The starting design is an 88-residue helical minibinder that rests its third and fourth helices against a HEAT repeat domain-containing protein from Phycisphaerales. All structures and binding outcomes here are computed, and none has been tested by experiment.

Target sequence: MLRTTVVSIFTFALLTGTPVGCAPKVKVKPDFDSAVPQDRLAAVAKARRINDESAVEPLIRMLASDDPLMRLVASDTLVQITGEDFGYDPAANETERREAAERWTSWYTSQKDAPSGRAGL

Starting design: MKELLEQVEDPKFKEFIEKKVEELDRLAEEEGEDVSKEKLQIAQIISAYRIAKTMDDEGREMLIDIVRKRMKGKTEDAKEYMIKQLEQ

Structure prediction before any mutation:
């Protein structure tokens, strides 16, 4: 009968050995093309911090994400970096989102490919 | 929505969001309101909550700032609940 008491003590000690941290902070690498959402969000955070105009193209691609959070952060970041908006709403339906993302793409292409095209854009 | 909620570990946050979705559904049924945008905003809040807990301070602060700035209206209380939980 003393053995049963000892087993109970060991079980209690096992519970105290369990570390807290079911959701530990992940070490992330900024990468817009990563399958890991934390890596994509770290790339967004870096682009915002350094005002990285080279991030505009990957951010426009993120407007088509199936993840509503990625759409939200990409659209806000594009406004911050470029000052443009083109009516994109990350909470709109797919048709409205696609149409606005096409406006973004058209604008970006005209700015990148033709600096002297329309009145020296 | 249900798949995102199943991934929420905090039972109080989960219960709060479930009640909010029920309220939005009631508005749609009883008043004919289109709540599809508000439901997508709830999905954004759930995703922000889950991911922010795994990110460093810069990533978490960015998510809080964007959600605070961009979400207004019927989802305001869900947004403020998320922010309160993340700032603990």

Binder I51, M55, M62, L63 and I66 cover a largely nonpolar surface that includes target L41, L69, L72 and V73. Around it, binder K37 forms a salt bridge with target D89, E58 with target R49, and K69 and R70 with target D76. Each variant changes the binder and is compared with the baseline, the best design up to that point.

The first variant combines Q44K, I51L and L63H. Binder Q44 hydrogen-bonds to the backbone of target P68, I51 touches target L41, and L63 touches target L41 and L69. Predicted binding worsens greatly. The binder cannot be placed reliably, so its new contacts are unknown. A polar histidine may suit this nonpolar patch poorly, but the changes cannot be separated.

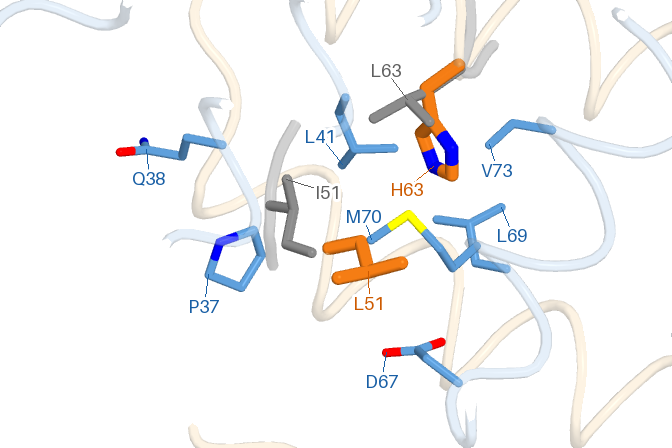
I51L and L63H near target L41 and L69, with old side chains in gray, new ones in orange and target residues in blue. The close-ups each come from a single predicted structure, whose polar contacts are dashed; the discussion ignores those that don't recur across predictions.

Y81F alters a helix 5 residue with no lasting hold on the target. The predicted effect is probably a wash. Phenylalanine makes no contact either, and although a backbone hydrogen bond between binder T54 and target V26 disappears, it seems to matter little.

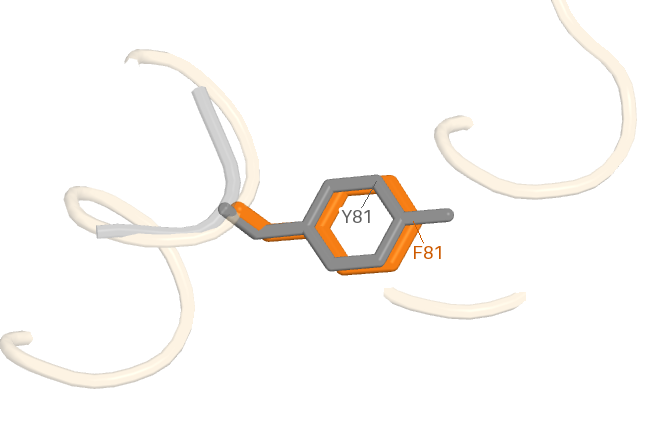
Y81F, with no target residue near enough to draw.

R60Y, K69R and R70Y come together. Binder R60 lies near the like-charged target K25, K69 and R70 pair with target D76, and R70 also touches target L72. The baseline is predicted to remain the better binder. Y60 is out of contact and R69 keeps its salt bridge, while Y70 lies against target L72 and P90. Losing the polar link from position 70 to target D76 may contribute.

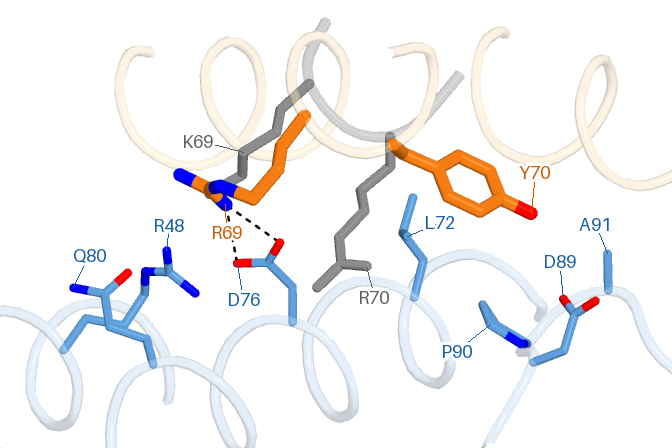
R70Y and K69R near target R48, L72, D76 and P90.

The next variant carries Q44I, E58R and V67I. Binder Q44 touches target P68 and L72, E58 pairs with target R49, and V67 grazes target L72. Predicted affinity probably stays level with the baseline. I44 covers target P68, L69 and L72, I67 remains marginal, and R58 faces the like charge of target R49. Either added nonpolar contact offsets the lost polar bonds, or those bonds contribute little.

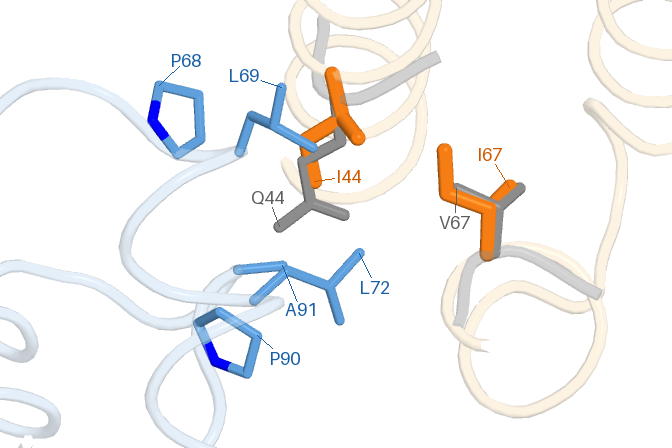
Q44I and V67I near target P68, L69 and L72.

Q44R, M55L and I66L alter residues that touch target P68 and L72, target L41, and target R48, L72, V73 and D76, respectively. The variant is predicted to bind worse. R44 hydrogen-bonds to the backbone of target P68 and P90, and L55 adds target Q38. However, R44 and L66 both leave target L72, which may cost more than the new contacts return.

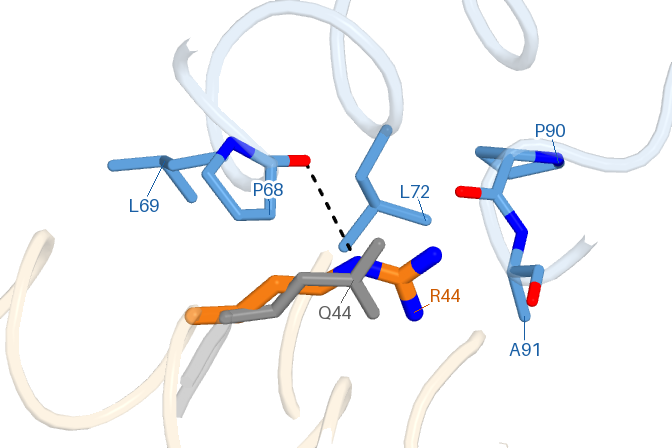
Q44R near target P68, L72 and P90.

A48G removes a methyl group that rests on target L69. Predicted binding worsens. Glycine only grazes that leucine, and a new contact between binder I51 and target P37 does not compensate. The methyl probably fills a small space, and glycine may also destabilize helix 3.

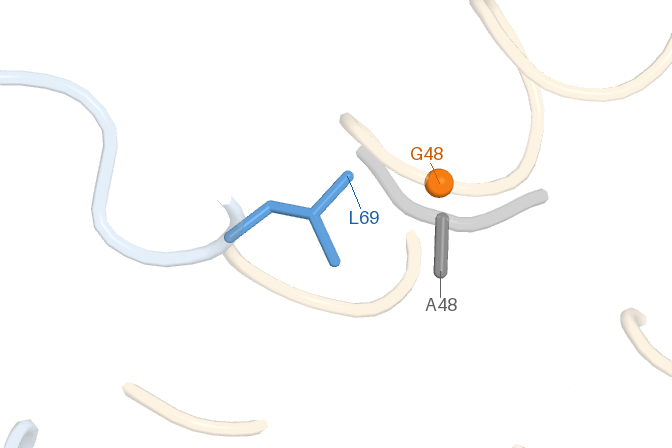
A48G beside target L69.

E9Q neutralizes a loop residue with no consistent target contact. The prediction is a probable wash. Glutamine also stays unengaged, so this charge appears unimportant to the interface.

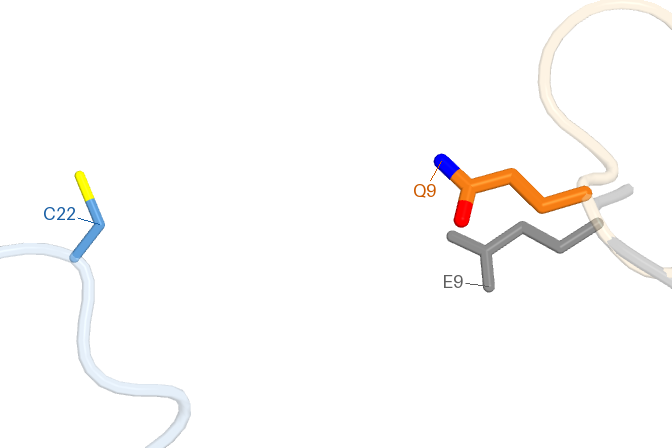
E9Q near target C22.

R70N shortens the side chain that touches target L72 and pairs with target D76. The variant is expected to match the baseline. Asparagine keeps the leucine contact and hydrogen-bonds to the aspartate, while binder Q41 gains target A91. A neutral donor can apparently stand in for the salt bridge.

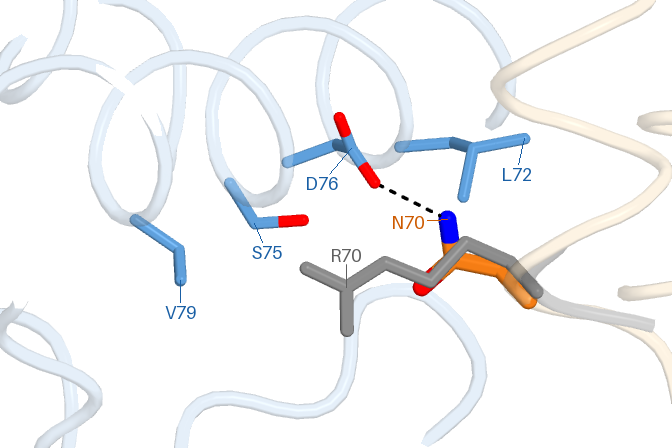
R70N near target L72 and D76.

K53R, I66F and K69A are made together. Binder K53 brushes target A23 and K25, I66 sits among target R48, L72, V73 and D76, and K69 pairs with target D76. Predicted affinity sinks far below the baseline. F66 keeps the same neighbors, R53 and A69 make no contact, and the distant salt bridge from binder K37 to target D89 is lost. The bulky ring may shift the binder, though losing the lysine at 69 could also be responsible.

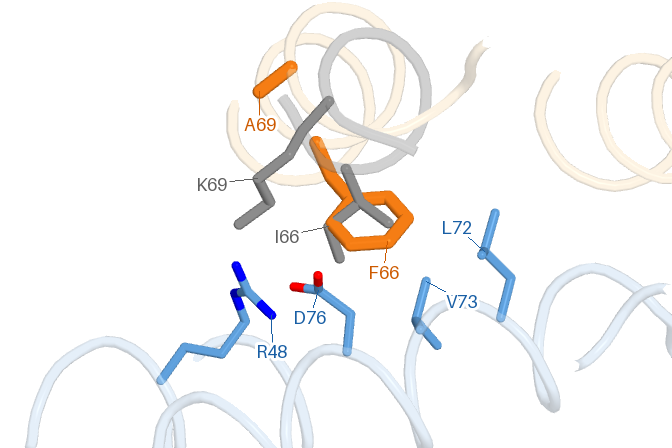
I66F and K69A near target R48, L72, V73 and D76.

D57Q replaces the aspartate that forms a salt bridge with target K25. The variant is predicted to bind about as well. Glutamine makes no replacement contact, suggesting that this peripheral pair adds little.

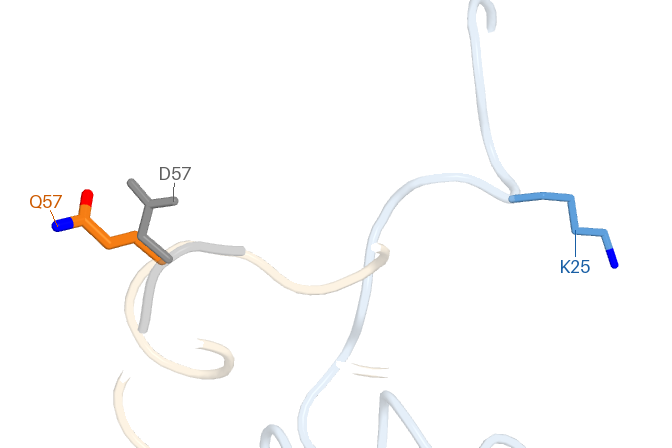
D57Q near target K25.

I51E, T54Y and I66V follow. Binder I51 touches target L41, T54 hydrogen-bonds to target V26 and Q38, and I66 spans target R48, L72, V73 and D76. Predicted binding holds. E51 hydrogen-bonds to target Q38 while touching target L41 and L69, Y54 leans on target Q38, and V66 gives up only target R48. The smaller branched side chain seems tolerated, although the other changes could mask a cost.

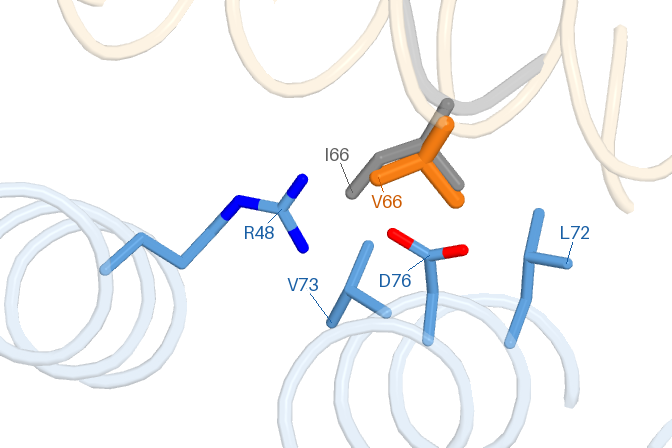
I66V near target R48, L72, V73 and D76.

L40E, G59K and M62L are combined. Binder L40 touches target A91, G59 has no regular partner, and M62 lies across target L41, V44, A45 and R48. The prediction is a probable improvement, and the variant becomes the baseline. E40 retains target A91 and forms a salt bridge with target R71, K59 reaches target A42 and A45, and L62 keeps only target A45 and R48. The new charge pair and the lysine's long aliphatic stem are plausible sources of the gain, but neither is tested alone.

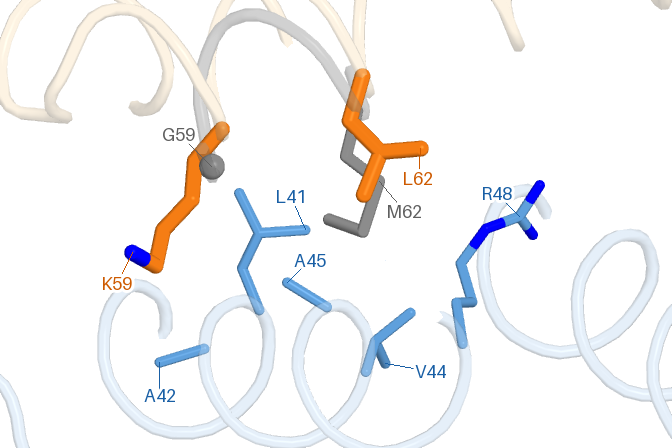
M62L and G59K near target L41, A42, V44, A45 and R48.

E76K reverses a charge on binder helix 5, where the glutamate has no stable target contact. The variant is predicted to outperform the baseline, and the change is carried forward. Lysine makes no contact either, so the contacts do not explain the gain.

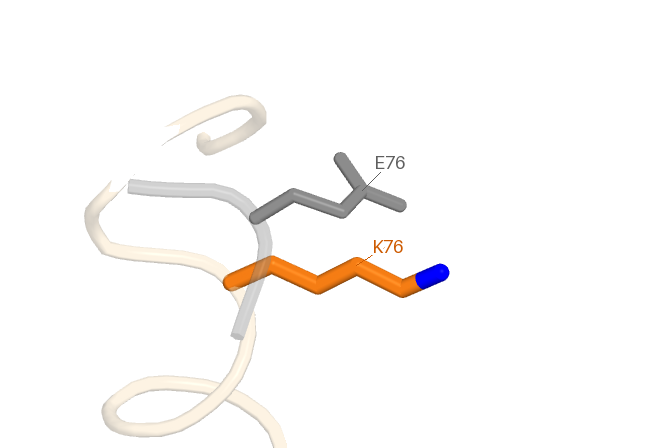
E76K, with no target residue near enough to draw.

The next changes are A48Y, L62V and V67T. Binder A48 touches target L69, L62 touches target A45 and R48, and V67 is now out of contact. Predicted affinity falls far below the baseline. Y48 still meets target L69, V62 loses target A45, T67 stays unengaged, and binder M55 leaves target Q38. Tyrosine may crowd a space suited to alanine, and valine may be too short for position 62.

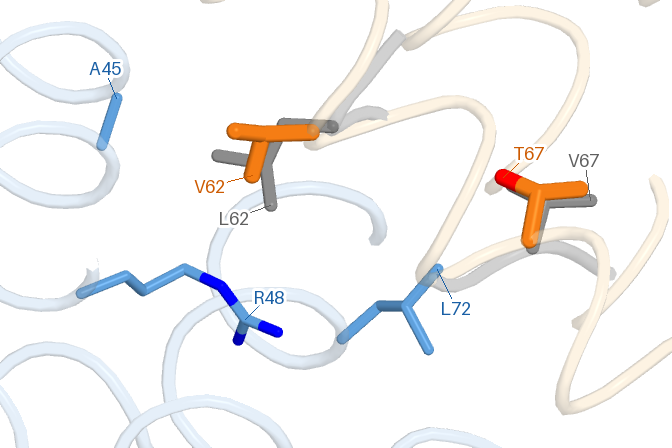
L62V and V67T near target A45, R48 and L72.

Q41E, S47Y and L62M are applied together. Binder Q41 grazes target A91, S47 touches target L69, and L62 touches target A45 and R48. The variant is predicted to bind better and becomes the baseline. E41 remains marginal, Y47 spreads over target D67, P68 and L69, and the restored M62 regains target V44. Binder I51 also moves from target L69 to Q38 and L41. Broader packing probably helps, although no single change can be credited.

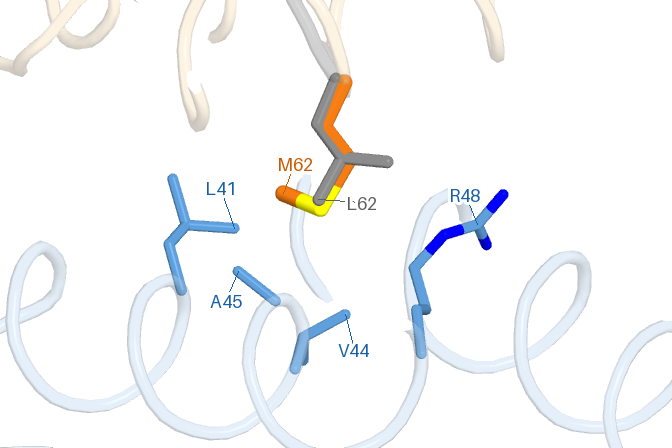
L62M near target L41, V44, A45 and R48.

Q44F, R70Q and K84E come next. Binder Q44 touches target P68 and L72, R70 contacts target L72 and D76, and K84 has no partner. Predicted binding worsens sharply. The binder adopts a different pose, with F44 against target P37, Q38, L41 and L69, Q70 just brushing target P68, and E84 unengaged. Since asparagine is tolerated at 70, the ring at 44 is the likelier cause, though this is not isolated.

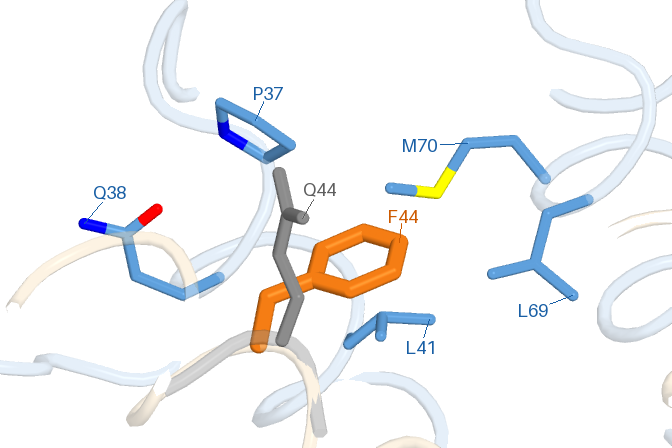
Q44F near target P37, Q38, L41 and L69, with the old binder laid onto the new pose.

A48N, E58W and R70Y replace residues that respectively touch target L69, pair with target R49, and pair with target D76. The prediction is a severe impairment. No dependable pose emerges, so new contacts cannot be read. Putting a polar group against a leucine while removing the charged partners at 58 and 70 may be more than the interface tolerates.

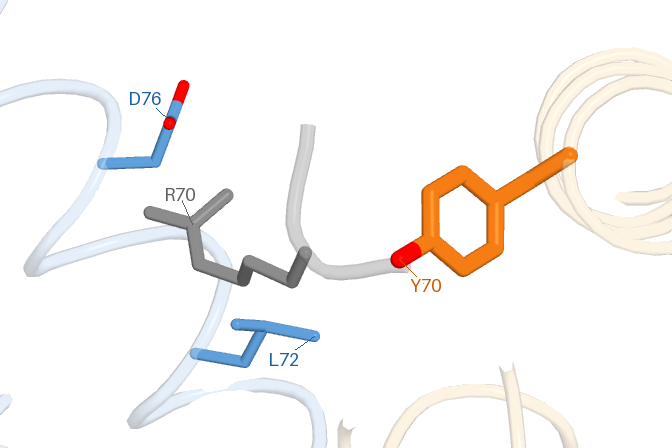
R70Y near target L72 and D76, with the variant laid onto the earlier design's pose.

The best design overall carries L40E, Q41E, S47Y, G59K and E76K, with methionine back at position 62. It has a confidently modelled interface and is predicted to bind far better than the starting design.

Final design: MKELLEQVEDPKFKEFIEKKVEELDRLAEEEGEDVSKEKEEIAQIIYAYRIAKTMDDEKREMLIDIVRKRMKGKTKDAKEYMIKQLEQ

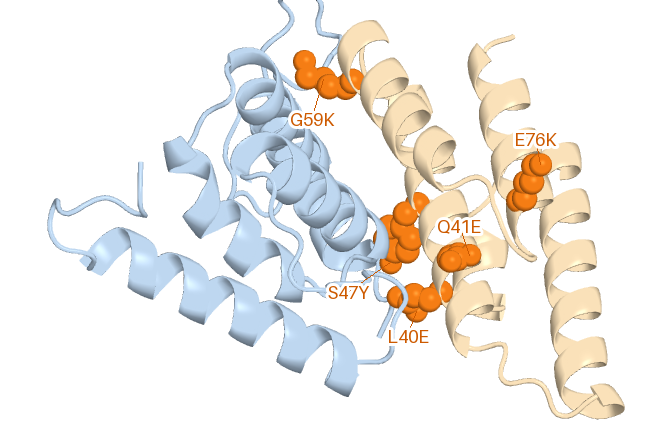
The final complex, with the target in pale blue, the binder in pale orange and side chains that differ from the start as orange spheres.

The predictions favor close, largely nonpolar coverage of target L41, A45, P68, L69, L72 and V73, supplied by binder Y47, A48, I51, M55, M62, L63 and I66. Position 48 does best with alanine, position 62 with methionine or leucine, and position 66 with isoleucine or perhaps valine. Position 44 accommodates glutamine or isoleucine.

At the rim, the favored design places glutamate at 40 against target R71, lysine at 59 over target A42 and A45, and lysine at 37 against target D89. Target D76 is met by lysine at 69 and by a hydrogen-bond donor at 70, either arginine or asparagine. Lysine at binder position 76 also helps without a visible contact, while the link to target K25 appears dispensable.

Glycine at 48 is predicted to weaken binding. Aromatic rings at 44, 48, 66 or 70, positive charge at 44, asparagine at 48, valine at 62 and histidine at 63 are also best avoided, though the evidence against them comes only from variants with several changes.